Scientist: The site on Immunity protein 53, from Actinomycetes, mixes greasy tryptophans and methionines with charged arginines and glutamates. How does a 93-residue minibinder satisfy both kinds of chemistry?

The target is: MDQATARQRWMQQHMTSWLRLAATLRSEGWEAQVTCEAAPVQVEGRLPSGERFYFRARHSDVSLGIGGEDPADIPEWEESESHEEASWLPATDGEAIIRRLALRYAGG

The starting binder is: RRYYYYYYRRRPSREALEEAYEFLESNEEFEDALAEVPSPEASLKAFLILLEYFMDPEEMTFEEAEEQLEELFRKFGLDPDLLERVLALVKRQ

Structure prediction before any mutation:
Amino acid sequence: MDQATARQRWMQQHMTSWLRLAATLRSEGWEAQVTCEAAPVQVEGRLPSGERFYFRARHSDVSLGIGGEDPADIPEWEESESHEEASWLPATDGEAIIRRLALRYAGG
Amino acid sequence: RRYYYYYYRRRPSREALEEAYEFLESNEEFEDALAEVPSPEASLKAFLILLEYFMDPEEMTFEEAEEQLEELFRKFGLDPDLLERVLALVKRQ
Repeated sequence: MDQATARQRWMQQHMTSWLRLAATLRSEGWEAQVTCEAAPVQVEGRLPSGERFYFRARHSDVSLGIGGEDPADIPEWEESESHEEASWLPATDGEAIIRRLALRYAGG
Repeated sequence: RRYYYYYYRRRPSREALEEAYEFLESNEEFEDALAEVPSPEASLKAFLILLEYFMDPEEMTFEEAEEQLEELFRKFGLDPDLLERVLALVKRQ
């Protein structure tokens, strides 16, 4: 398999994995849209409780912001974690982080 | 003031990702250089670093891209002459 084909396959699998995560979250009452699947990873939507959220993974940082009426607003609550190679964060890691930080917002 | 507006209004998008991806995939010189990377993992990661840079050079500077490529090349034991060739290609754009 040449390198261009391998990159296309990786991008497709990576995008598919994030879209599946978004669908899983939606099945649990979230609104979730993957607006960028890499460089950075970005997911936007609403928690089941209705607050807007913005998830971003870039460089070595992953963050979840909650609150505001517009995705461009400064969030009312935000927490970050360090993560190696965050610009291409695997969806499995992203799921764990999104759920952990959202639970922390809700008070545990 | 203008920087704060700019920061919150500009977000990477799938369209920007697709444009940068198409630019890199269509560039014969980048493809030739990446094909010389002997590790498929390293080649993919080099491509992803370039992709992030070309998506938004105002957010990822050339110096940051250089540092990430240098670290990648060091981590995988890659040829420094190839690194110089990749960096020269980036500068030509």

Colleague: The structures and outcomes here are all model predictions, untested by experiment. Every swap is in the binder, and each mutant is built on and compared with the best design so far.

Scientist: Is there any binding penalty from E31Q with A65V?

Colleague: None is predicted, and no bonus either. The binder's E31 trades its salt bridge with target R7 for a hydrogen bond, so the charge seems dispensable. Position 65 makes no steady contact either way.

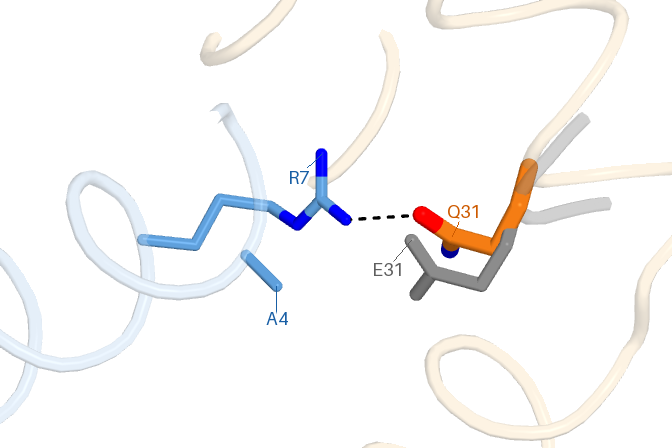
E31Q near target A4 and R7, with the old side chain gray, the new one orange and target residues blue. Here and below, any dashes link polar atoms that lie close in one sampled model; only those that persist from model to model count as bonds in the text.

Scientist: If I drop Y8I with L48N from the panel, do I miss a better binder?

Colleague: No, predicted binding declines. L48, on the binder's fourth helix, rests against target W10 and W88, while polar asparagine keeps only W88, probably a poorer cover for those rings. Binder K45, I49 and Q68 lose contacts too. Position 8 just grazes target A72 either way.

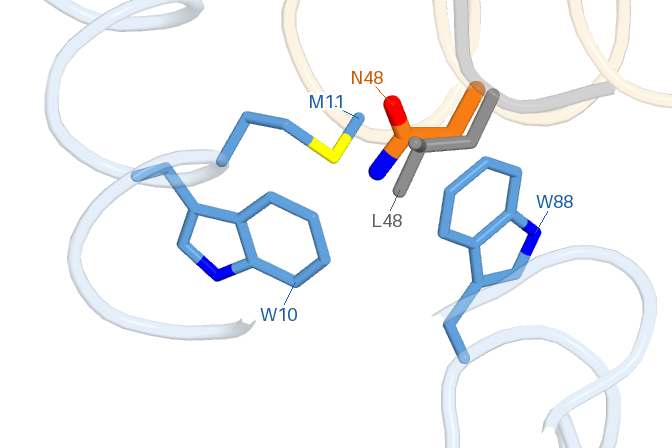
L48N with target W10, M11 and W88.

Scientist: Characterise the effect of Y8A, V37S and L48I together.

Colleague: Unfavourable: modelled binding suffers. Isoleucine still reaches both tryptophans, but position 37 loses its backbone hydrogen bond to target Q3, position 8 its faint touch on target A72, and binder R11 its hold on target P71. No single swap can be blamed.

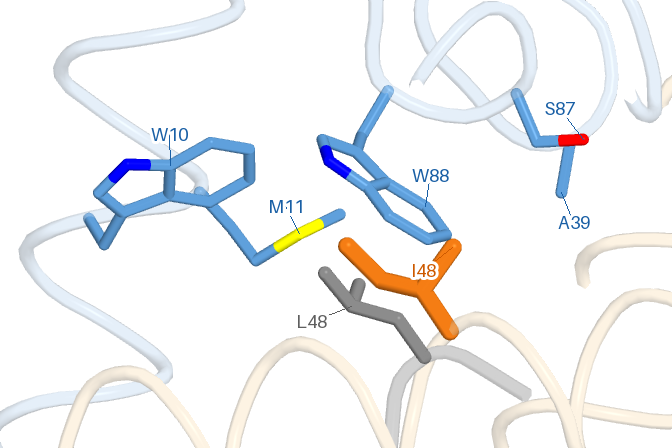
L48I with target W10, M11, A39, S87 and W88.

Scientist: How would E25A with E31H change the interaction?

Colleague: It likely wouldn't, by the predictions. Alanine gives up only a glancing touch on target A4 and R7. Histidine merely brushes target Q3 and R7, again suggesting that the E31 salt bridge contributes little.

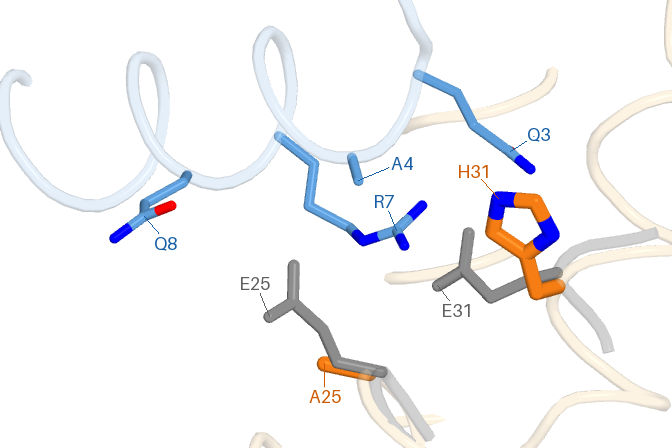
E31H and E25A with target Q3, A4, R7 and Q8.

Scientist: Would E25H, L48E and I49K strengthen the binder's grip?

Colleague: No, the predicted grip is far weaker. No reliable bound arrangement emerges, so there are no new contacts to read. Binder L48 and I49 both lay against target W88, and putting charges on that greasy patch is a plausible cause.

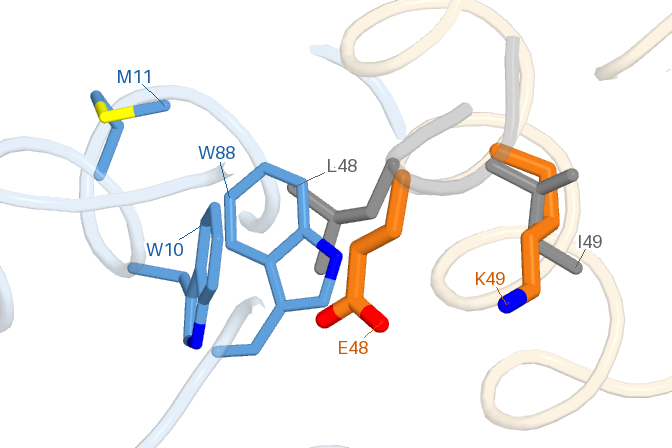
L48E and I49K with target W10, M11 and W88.

Scientist: Does S13T with E25M cost any binding?

Colleague: No, it's a predicted bonus, and this becomes the best design so far. Where glutamate hardly reached the target, methionine on the second helix lies against target A4, R7 and Q8. Its flexible, nonpolar chain probably suits their carbon-rich parts. T13 only skims target T35 and C36, though its share isn't isolated.

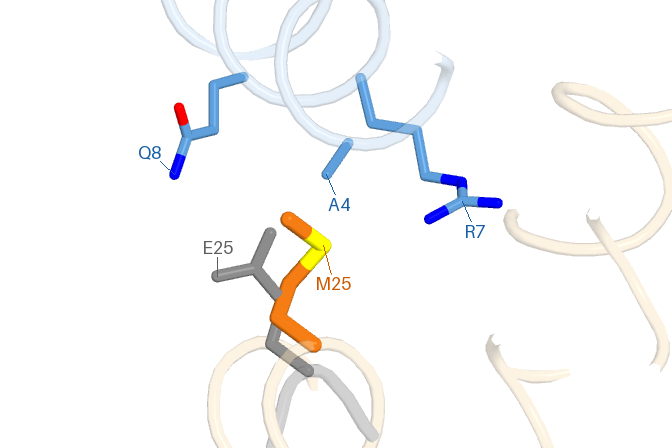
E25M with target A4, R7 and Q8.

Scientist: Suppose I leave out M25A with E52P and M55F. Am I missing a better binder?

Colleague: No, computed binding falls sharply. Alanine forfeits the M25 packing, and F55 loses target A39. Binder E52 had a salt bridge to target R58 and hydrogen bonds to H59 and S87; proline keeps only its contact with A39 and may distort the helix. The binder also shifts position.

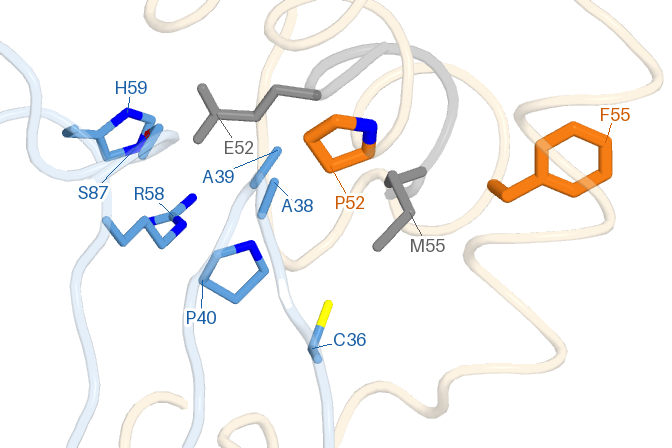
E52P and M55F with target A38, A39, R58, H59 and S87.

Scientist: What is the effect of Y6D, P12E and E59W?

Colleague: Unfavourable, in the model. Binder Y6 loses its hydrogen bond and packing with target R56, and position 12 lets go of target P40 and Q42. W59 still leans on target R58 but cannot replace glutamate's salt bridges to R56 and R58. Any of these losses could matter.

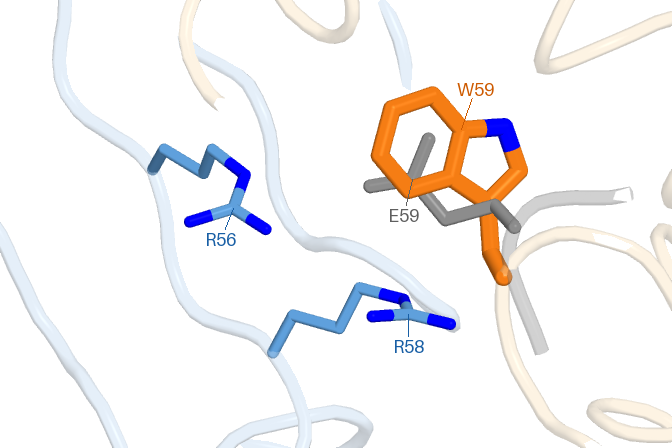
E59W with target R56 and R58.

Scientist: How would L17I, E31R and L44F alter the interaction?

Colleague: They're expected to weaken it greatly. I17 loses target C36, and R31 replaces the salt bridge with a charge that target R7 may repel. F44 keeps leucine's partners, target R7 and W10, but its bulk may contribute to a shift of the whole binder. New contacts from the first helix evidently don't compensate.

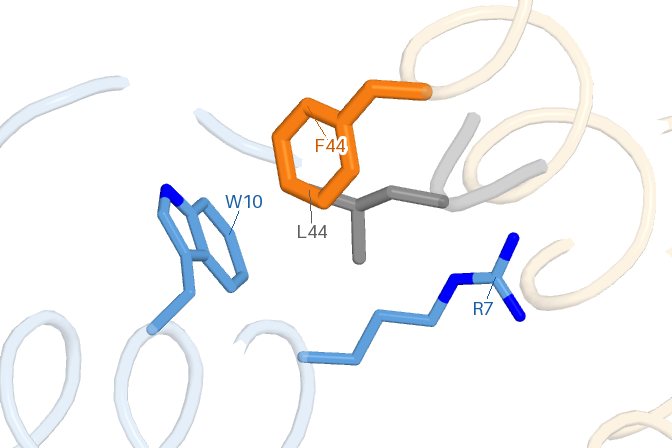
L44F with target R7 and W10.

Scientist: Would Y7W, L34W and K75R tighten the grip?

Colleague: No, they loosen it in the prediction. Binder position 7 moves from target Y54 and P75 to R56. W34 gains packing on target R7 and a backbone hydrogen bond to Q3, while position 75 has no steady contact. Binder L17 and K45 lose packing, so the larger rings may be gaining contacts at others' expense.

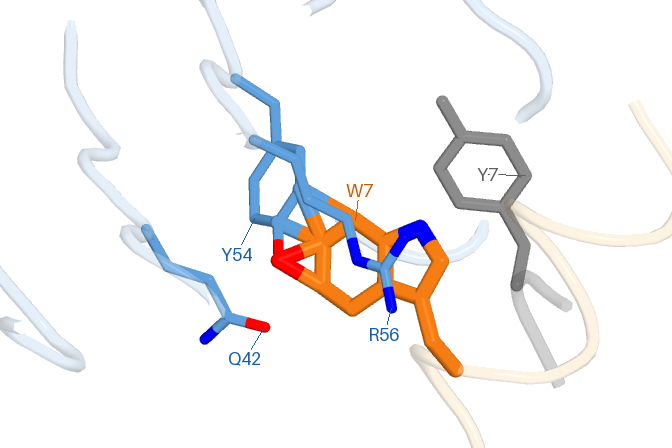
Y7W with target Q42, Y54 and R56, the old binder laid onto the new pose.

Scientist: Any penalty from R11A, E52M and Q68M?

Colleague: Yes, a large predicted one. Alanine gives up binder R11's salt bridge to target E44 and its contacts with Y54 and P71. M52 packs against target A39, H59, S87 and W88 but loses glutamate's polar bonds, and M68 loses the hydrogen bond to H59. The binder shifts, suggesting that packing doesn't replace these pairings.

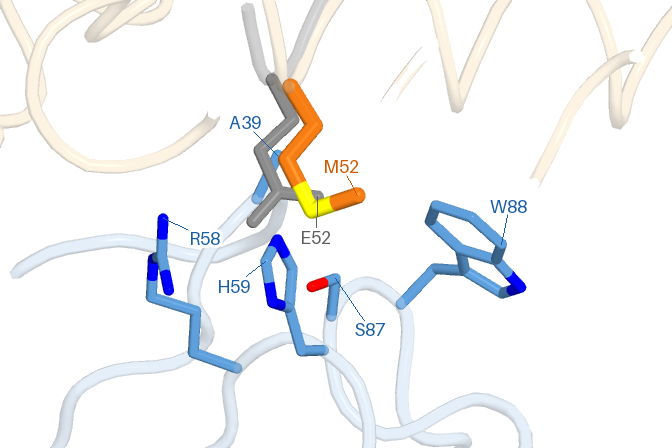
E52M with target A39, R58, H59, S87 and W88.

Scientist: Would dropping Y3K with R14N and S43L mean overlooking a better binder?

Colleague: No, binding is expected to decline. Binder R14 bonded to the backbone of target V34 and T35 and formed a salt bridge with E37; the shorter asparagine scarcely reaches E37. L43 trades serine's hydrogen bond to target Q3 for packing on Q3 and R7, K3 loses target E78, and the binder sits differently.

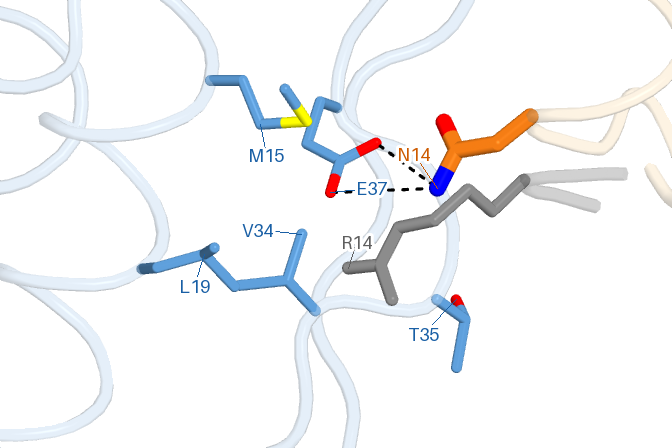
R14N with target M15, V34, T35 and E37.

Scientist: Characterise Y6D with S43Y.

Colleague: Strongly unfavourable for predicted binding. D6 again loses target R56. Y43 packs on target Q3 and R7 and hydrogen-bonds to R7, but serine's bond to Q3 goes, and binder M25 loses target A4 and Q8. Crowding at 43 is plausible, though Y6D also appeared in an earlier mutant that fared worse.

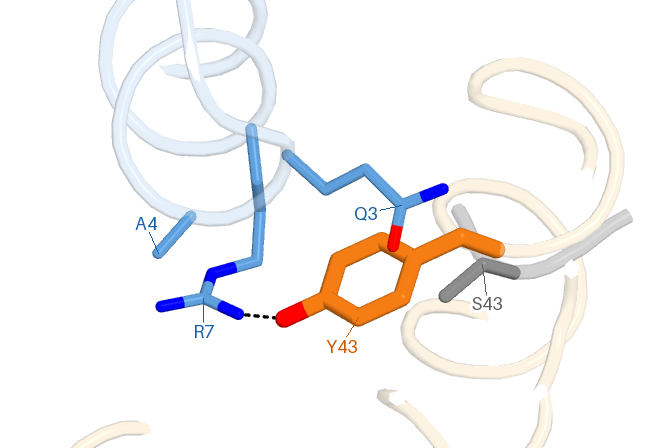
S43Y with target Q3, A4 and R7.

Scientist: What would P12Q with E31Q do to the interaction?

Colleague: Probably little, according to the model. Q12, in a binder loop, keeps proline's packing on target P40 and the backbone hydrogen bond to Q42. Q31 again substitutes a hydrogen bond for the salt bridge to target R7.

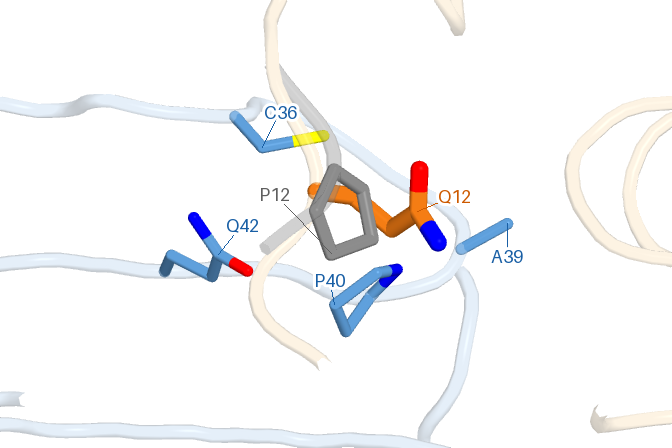
P12Q with target C36, A39, P40 and Q42.

Scientist: Would P12Q, L34F and A35E strengthen the grip?

Colleague: Yes, predicted binding strengthens, making this the best design so far. The contacts don't explain why. Q12 keeps the same partners, F34 grazes target Q3 and R7 as leucine did, and E35 actually puts a like charge near target D2.

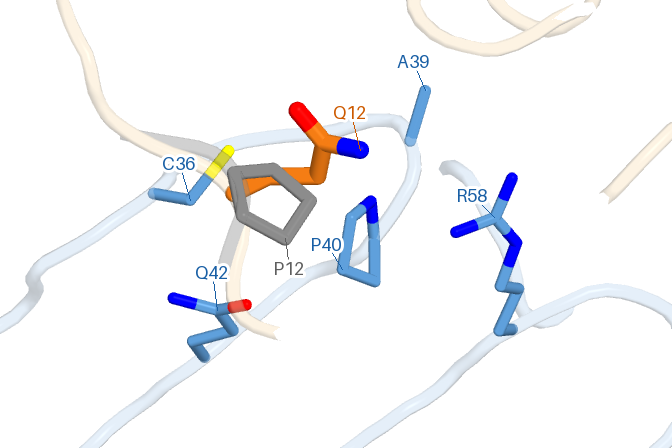
P12Q with target C36, A39, P40, Q42 and R58.

Scientist: Is there a binding cost to Y7N, R14H and E18M?

Colleague: No, the model gives a gain, and all three carry forward. H14 loses arginine's salt bridge to target E37 and its bond to V34, but packs on and hydrogen-bonds to E37 and pairs backbones with T35. N7 and M18, previously without steady contacts, brush target R56 and M15 respectively. Binder R11 gains a salt bridge to target D70, so the benefit may be partly indirect.

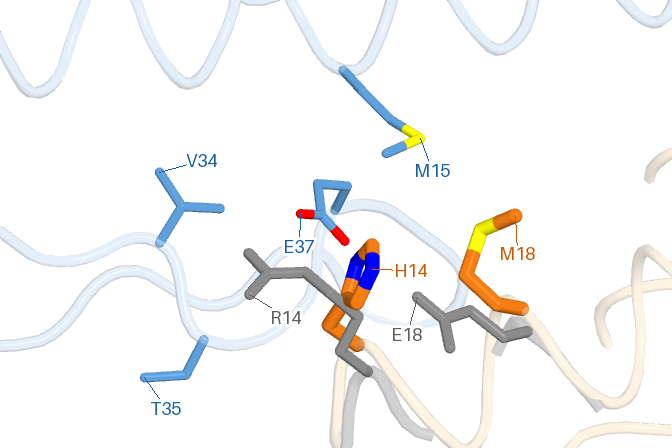
R14H and E18M with target M15, V34, T35 and E37.

Scientist: Which design comes out best overall?

Colleague: That last mutant, carrying Y7N, P12Q, S13T, R14H, E18M, E25M, L34F and A35E. Its interface is confidently modelled, and it is predicted to bind far better than the start.

Its sequence is: RRYYYYNYRRRQTHEALMEAYEFLMSNEEFEDAFEEVPSPEASLKAFLILLEYFMDPEEMTFEEAEEQLEELFRKFGLDPDLLERVLALVKRQ

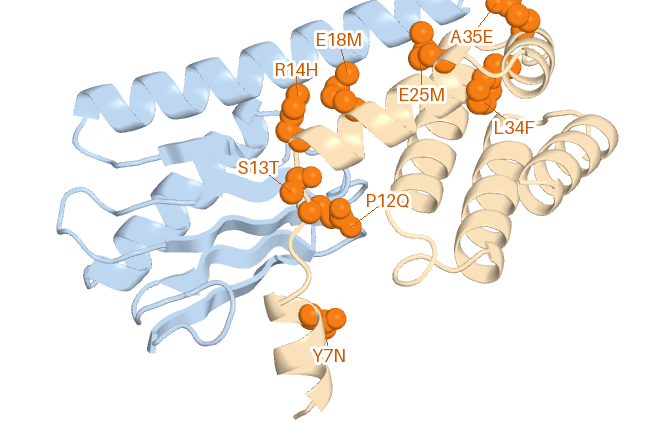
The final complex, with the target pale blue, the binder pale orange and side chains that differ from the start as orange spheres.

Scientist: So what does this target want from a binder?

Colleague: The predictions favour nonpolar side chains along the target's helix and tryptophans: leucines at binder 44 and 48 against target W10, with L48 also on W88, and methionine at 25 across target A4, R7 and Q8. Around these they favour matched charges, with binder R11 facing target E44 and D70, E52 facing R58, and E59 facing R56 and R58. Binder 14 suits a side chain that can pack on and bond to target E37, as histidine and arginine do, and 43 a small hydrogen-bonding one for target Q3. Position 31 tolerates glutamine or histidine.

The swaps came in groups, so individual assignments are inferences. Still, the predictions argue against polar or charged residues at 48, bulk at 43, a positive charge at 31 beside target R7, and stripping the charges from 11, 52 or 59.